# A nanobody at the tryptophan face of YneN

A tryptophan sits just ahead of the paired cysteines in YneN, a putative thiol:disulfide interchange protein from Algoriphagus machipongonensis. It marks the site for this nanobody, whose residues are numbered sequentially along the chain. All structures and outcomes here are model predictions, untested by experiment.

Target: MLKDKLEDMEGNAFKLSDSEDQKLVVHFWATWCKPCIEELPALEKAELTLEQNNFRVLLVSEETTEEINDFLEKKKIDLESFRYKEALTNLKIYALPTTFVFNEKGEKTFSKTGRINWGSEEEIQEILNLPK

Starting binder: DVQLVESGGGLVQAGGSLGLSCAASGTISDGDRLGWYRQAPGKQREMVATSPTIGSTNYADSAKGRFTISRDNAKNTVYLQMNSLKPEDTAVYYCNYAKYISDDGYAIYWGQGTQVTVSS

In silico complex, binder last:
Amino acid sequence: MLKDKLEDMEGNAFKLSDSEDQKLVVHFWATWCKPCIEELPALEKAELTLEQNNFRVLLVSEETTEEINDFLEKKKIDLESFRYKEALTNLKIYALPTTFVFNEKGEKTFSKTGRINWGSEEEIQEILNLPK
Amino acid sequence: DVQLVESGGGLVQAGGSLGLSCAASGTISDGDRLGWYRQAPGKQREMVATSPTIGSTNYADSAKGRFTISRDNAKNTVYLQMNSLKPEDTAVYYCNYAKYISDDGYAIYWGQGTQVTVSS
């Protein structure tokens, strides 16, 4: 489960109650993962559309909060970020980037390994139309 | 497919040192990344140290100052030198390899693990 193993950038635990009644786009990445990095600006732009449809976008990396913050600040990416405190394989993530989508009930409705074209209206609509 | 073979584990007394190695089949490329993770009894797997081909090494807080990751690209091998070992370092240590595939991302491979036991 994600909820007990996520820290925000200040080291506070992320609680599932903090995301109740929202859909979640959870995007797994790393500062050393070039394909992950290259899609972040487009994901940041897509966040506006996702938020208008009651999605919350979470960037999740297993790296330290200092590494994550330093990197995102230098790249001027303003996306809500978390550290996963364990190995990503504990979530059965064997490739980066990986994206999970959770509905308002906390059920995973989407899982994709590899890049998403966040600039594509068609691919964004696929996410918006996922089962409730 | 990439195969990873760890070696160097064993029993060591607290305060002692141990060196681990991991040999990868095939050639390690510029975009690839190697690292060490561990899993203690009853706990989940955690990162210990990672070494990208280019960029900075990373260490877990529990490893900083005591452990050193290094690599020999000619031998496709990554090493973990562990000094000042403590009983809480007892775990199965796993080699991890993030292989750059293409614009789609990285594929991640794991070794079978090597046991490290630190006695008091």

Each candidate applies swaps to the baseline, the best binder so far.

## CDR3 and the cysteine loop

The first candidate swaps Y to F at position 100, D to L at 103 and G to P at 105. Its predicted outcome is a less stable complex. Binder Y100 originally rests on target P35, which the other two only graze. The variant has no reliable placement, so the cause is unclear.

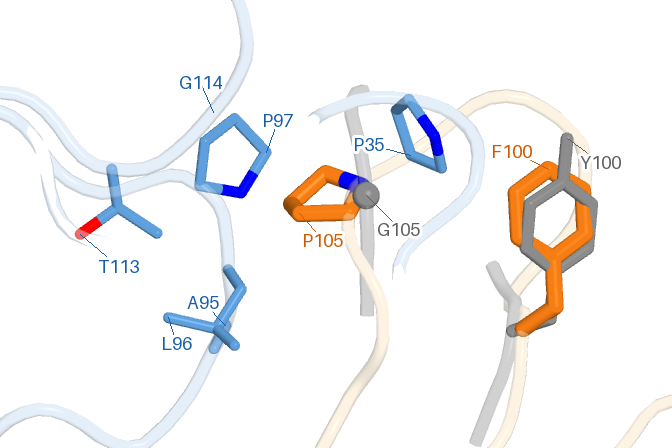
Binder swaps G to P at 105 and Y to F at 100 near target P35, L96 and P97, with old side chains gray, new ones orange and target residues blue. These views use one predicted model apiece and draw its polar contacts as dashes; only those that persist from model to model count as bonds in the text.

Following Y to N at position 106, the binder is predicted to bind more weakly. The tyrosine covers target W32, C33 and P35, hydrogen-bonds to the W32 backbone and pairs backbones with L96. Small, polar asparagine probably cannot cover this nonpolar patch, and the docking becomes uncertain.

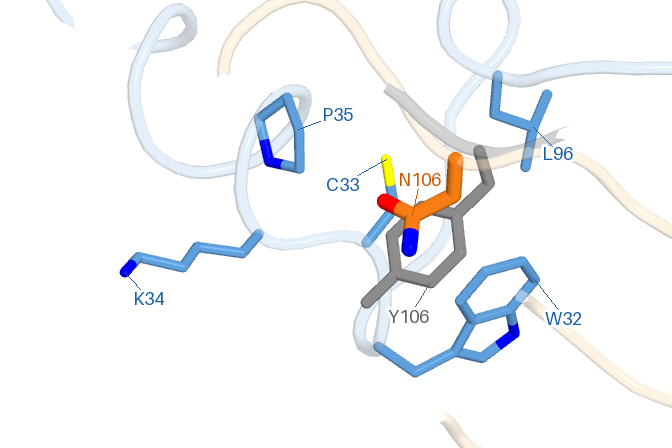
Y to N at 106, beside target W32, C33 and P35.

With R to G at position 33, G to F at 105 and A to V at 107, predicted engagement wanes. Binder R33, in CDR1, originally leans on target W32, while the other two make glancing contacts. Glycine removes that side chain, but without a dependable pose no swap can be singled out.

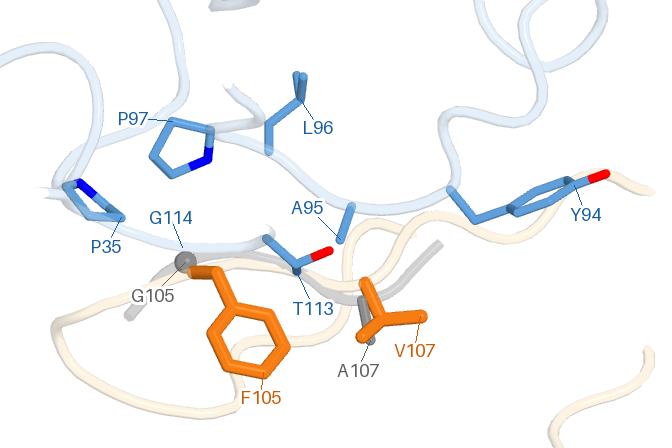
G to F at 105 and A to V at 107, near target Y94, A95 and L96.

For I to L at position 108, the computed verdict is favorable. Leucine keeps the backbone hydrogen bond to target Y94 and the packing on Y94 and A95, and adds W32 and L96. Branching farther from the backbone seems to fit this hollow better. This becomes the baseline.

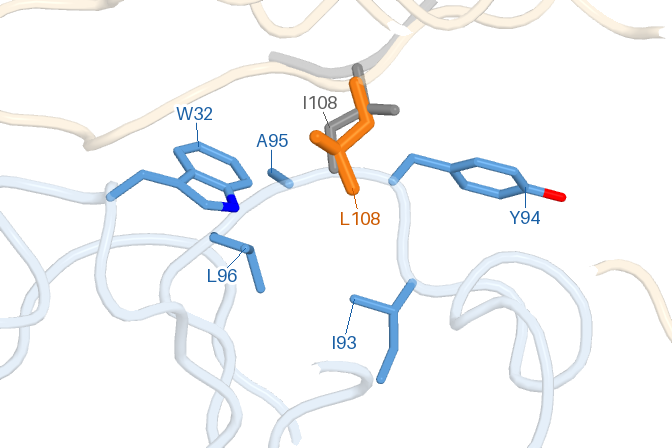
I to L at 108, among target W32, Y94, A95 and L96.

Swap Y to K at position 106, A to V at 107 and L to Y at 108, and the modelled binder ends up far weaker. No convincing pose emerges. Both nonpolar contact points, 106 and 108, receive a charged or polar tip, which may be costly to bury.

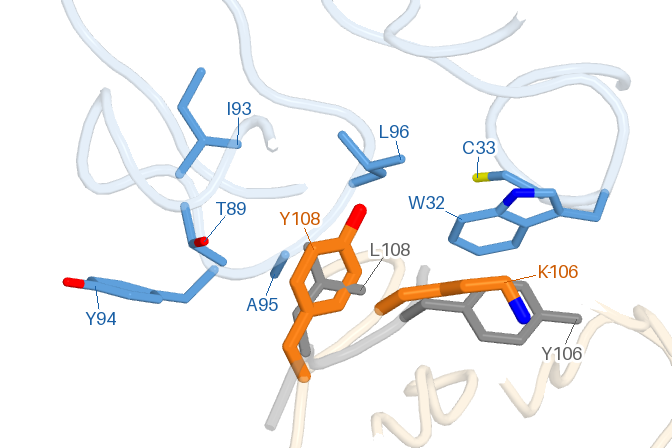
Y to K at 106 and L to Y at 108, near target W32, Y94 and L96.

The next candidate swaps R to K at position 33, D to R at 104 and L to P at 108. The predicted outcome is strong destabilization, with no settled pose. Proline lacks the amide hydrogen for backbone pairing with target Y94, a plausible cause, although leucine's packing and two other residues also change.

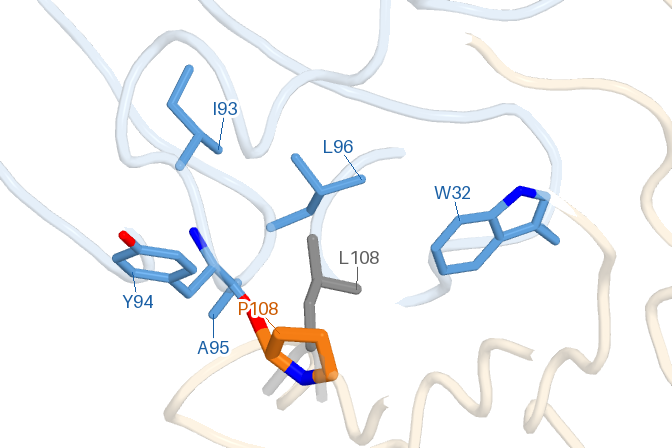
L to P at 108, beside target Y94 and A95.

Following S to R at position 56, N to S at 58, G to M at 105 and Y to I at 106, predicted binding is far stronger. Methionine packs on target A95, T113 and G114, where glycine offered little contact. Isoleucine retains the tyrosine's packing and backbone pairing, so 106 need not be aromatic. Binder D104 gains a backbone bond to target R115, and binder Q44 a hydrogen bond to target R83. The CDR2 swaps, 56 and 58, make no lasting contact, suggesting the gain lies in CDR3. All four carry forward.

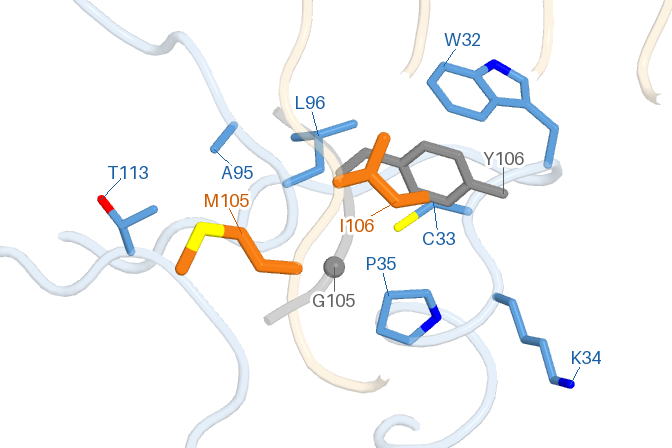
Y to I at 106 and G to M at 105, near target W32, P35, A95 and T113.

## Around target W32 and Y94

With R to Y at position 33 alone, predicted engagement falls sharply. Both side chains touch target W32, but the framework loses two links: binder Q44 to target R83, and the salt bridge from binder R45 to target E62. The rigid ring may shift how the whole nanobody sits.

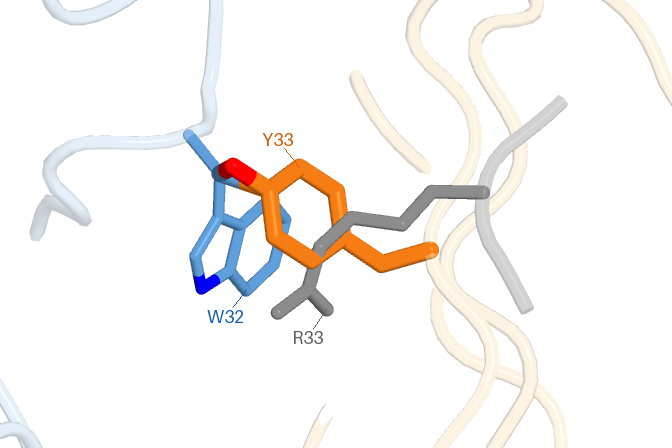
R to Y at 33, beside target W32.

Looking at R to S at position 33, Y to Q at 100 and L to F at 108, the computed verdict is favorable. Serine still contacts target W32, and 100 stays peripheral. Phenylalanine keeps Y94 and L96, trading W32 for I93. Binder Y37 gains target E62 and A87, while binder Q44 leaves target R83 and K85. Credit cannot be divided, and the trio enters the baseline.

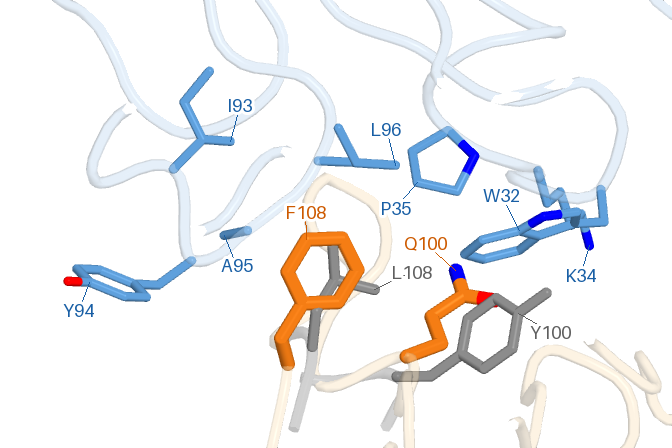
L to F at 108 and Y to Q at 100, near target I93, Y94, L96 and P35.

Swap S to Y at position 33, Q to L at 100 and F to L at 108, and the binder is expected to be much weaker. L100 packs on target P35, but L108 gives up I93 and L96, and binder P52 loses target W32. Tyrosine at 33, already harmful alone, is a likely contributor.

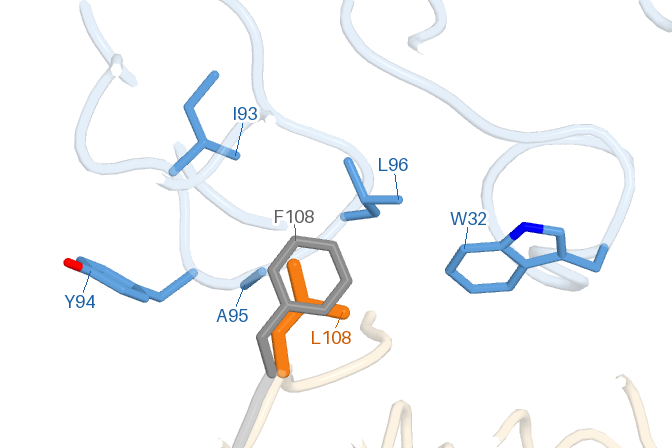
F to L at 108, near target I93, Y94 and L96.

Next come G to S at position 31, Q to L at 100 and A to K at 107. The predicted outcome is a complex of about the same stability, so the baseline stays. S31 brushes target W32 and K34, L100 rests on P35, and K107 skims Y94 and A95 as alanine does. These look like tolerant rim positions.

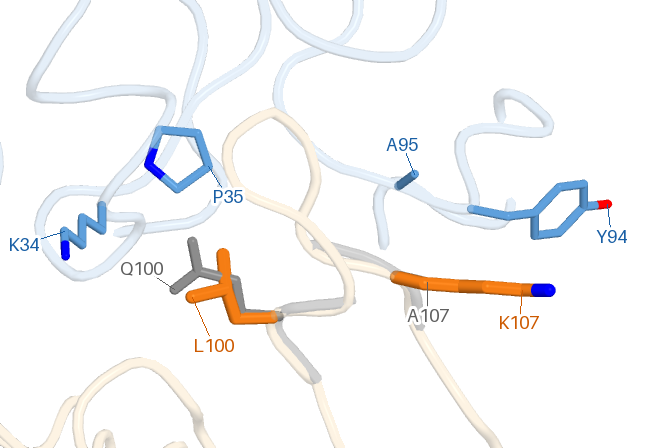
Q to L at 100 and A to K at 107, near target P35 and Y94.

Following A to G at position 98, I to Y at 106 and F to L at 108, predicted binding is weaker. Glycine loses alanine's contact with target W32, while tyrosine matches isoleucine's partners. Leucine exchanges target I93 and L96 for A95. Thinner nonpolar packing may explain the decline.

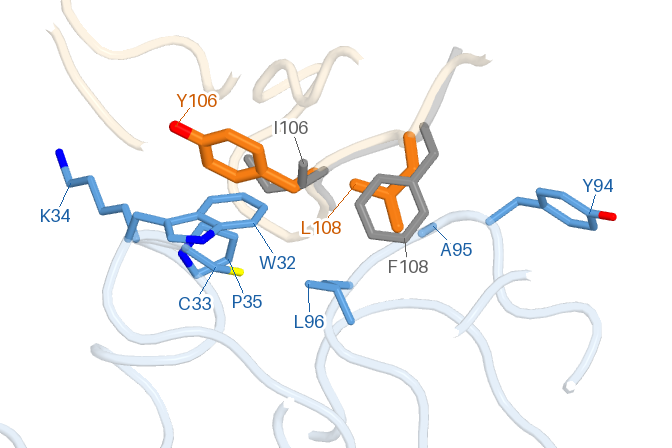
I to Y at 106 and F to L at 108, near target W32, P35 and Y94.

## The acidic patch and the loops beside it

With S to A at position 33, S to D at 58 and A to G at 98, predicted engagement intensifies. A33 keeps target W32, which G98 only grazes. S58 hydrogen-bonds to target E67, whereas D58 packs there and bonds to both the backbone and side chain of T64, despite the like charge of nearby E63. Binder R56 now forms a salt bridge with target E67 and touches D70. This CDR2 network probably outweighs the repulsion and the loss of target I93 from binder F108. The baseline takes all three swaps.

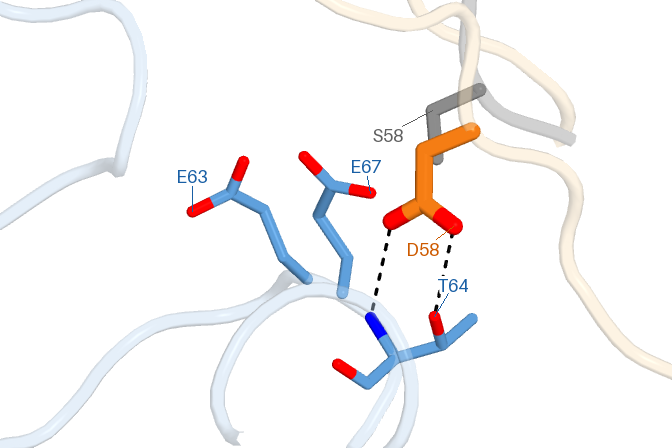
S to D at 58, beside target E63, T64 and E67.

For D to N at position 58, M to G at 105 and F to L at 108, the computed verdict is unfavorable. Asparagine removes the like charge but loses the bonds to target T64. Glycine gives up A95 and T113, and leucine gives up W32 and L96. Any of these losses could matter.

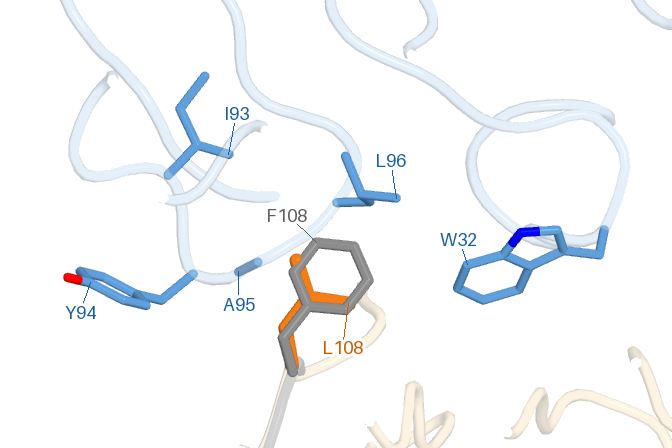
F to L at 108, near target W32, Y94 and L96.

Swap G to S at position 31 alone, and the binder is predicted to bind much like the baseline, which stands. Serine adds hydrogen bonds to the backbone of target W32 and K34, and packs on K34. Such bonds may merely replace bonds to water.

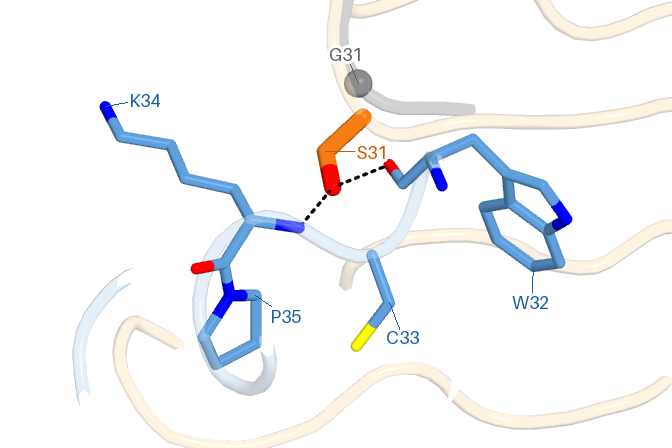
G to S at 31, beside target W32 and K34.

Another candidate swaps A to L at position 33, D to Y at 103 and F to L at 108. Its predicted outcome is destabilization. Y103 gains packing on target R115, but L33 loses W32 and L108 loses A95 and L96. The salt bridge from binder K64 to target E66 also disappears. The added rim contact apparently cannot offset these losses.

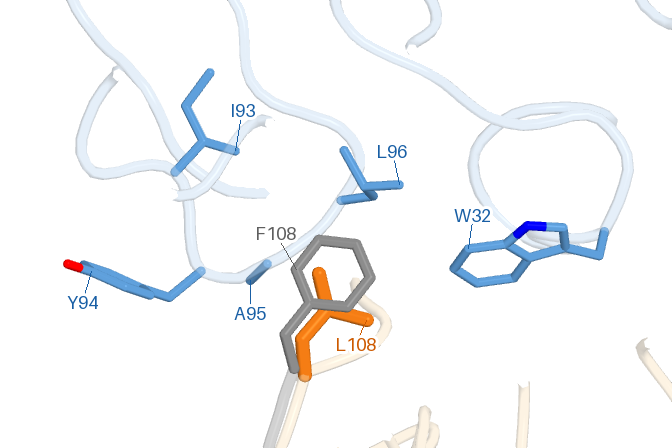
F to L at 108, near target Y94, A95 and L96.

## The whole interface

The best design is the baseline formed when A33, D58 and G98 enter together. It has a confidently modelled interface and is predicted to bind far better than the start.

Final binder: DVQLVESGGGLVQAGGSLGLSCAASGTISDGDALGWYRQAPGKQREMVATSPTIGRTDYADSAKGRFTISRDNAKNTVYLQMNSLKPEDTAVYYCNYGKQISDDMIAFYWGQGTQVTVSS

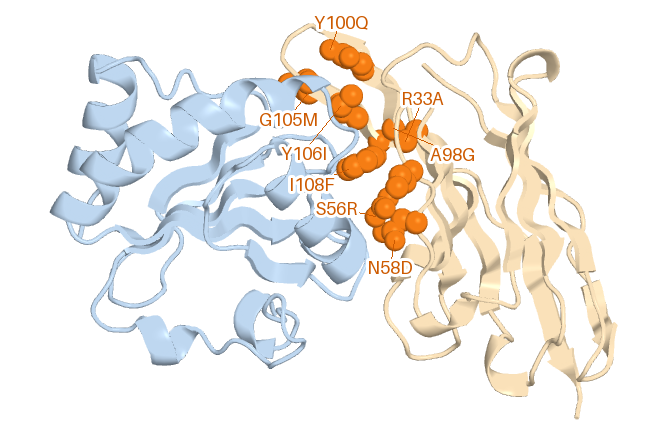
The final complex, with the target pale blue, the binder pale orange and side chains that differ from the start as orange spheres.

The predictions favor a nonpolar CDR3 that pairs backbones with target Y94, L96 and R115 through binder positions 108, 106 and 104. Isoleucine at 106 covers target W32, C33 and P35, and methionine at 105 reaches A95 and T113. At 108, leucine beats isoleucine, and every return from phenylalanine to leucine fares worse, though always alongside other swaps.

Beside target W32, the better designs carry alanine or serine at binder position 33. In CDR2, they pair R56 with target E67 and D70, and D58 with target T64. The unchanged framework supports them: binder Y37, R45, K64 and W110 meet target E62, A87, E66 and T89, respectively.

The predictions argue against tyrosine at 33 and asparagine at 106 and, less directly, against lysine at 106 and proline at 108. Extra rim contacts from positions 31 and 100 bring no clear predicted benefit.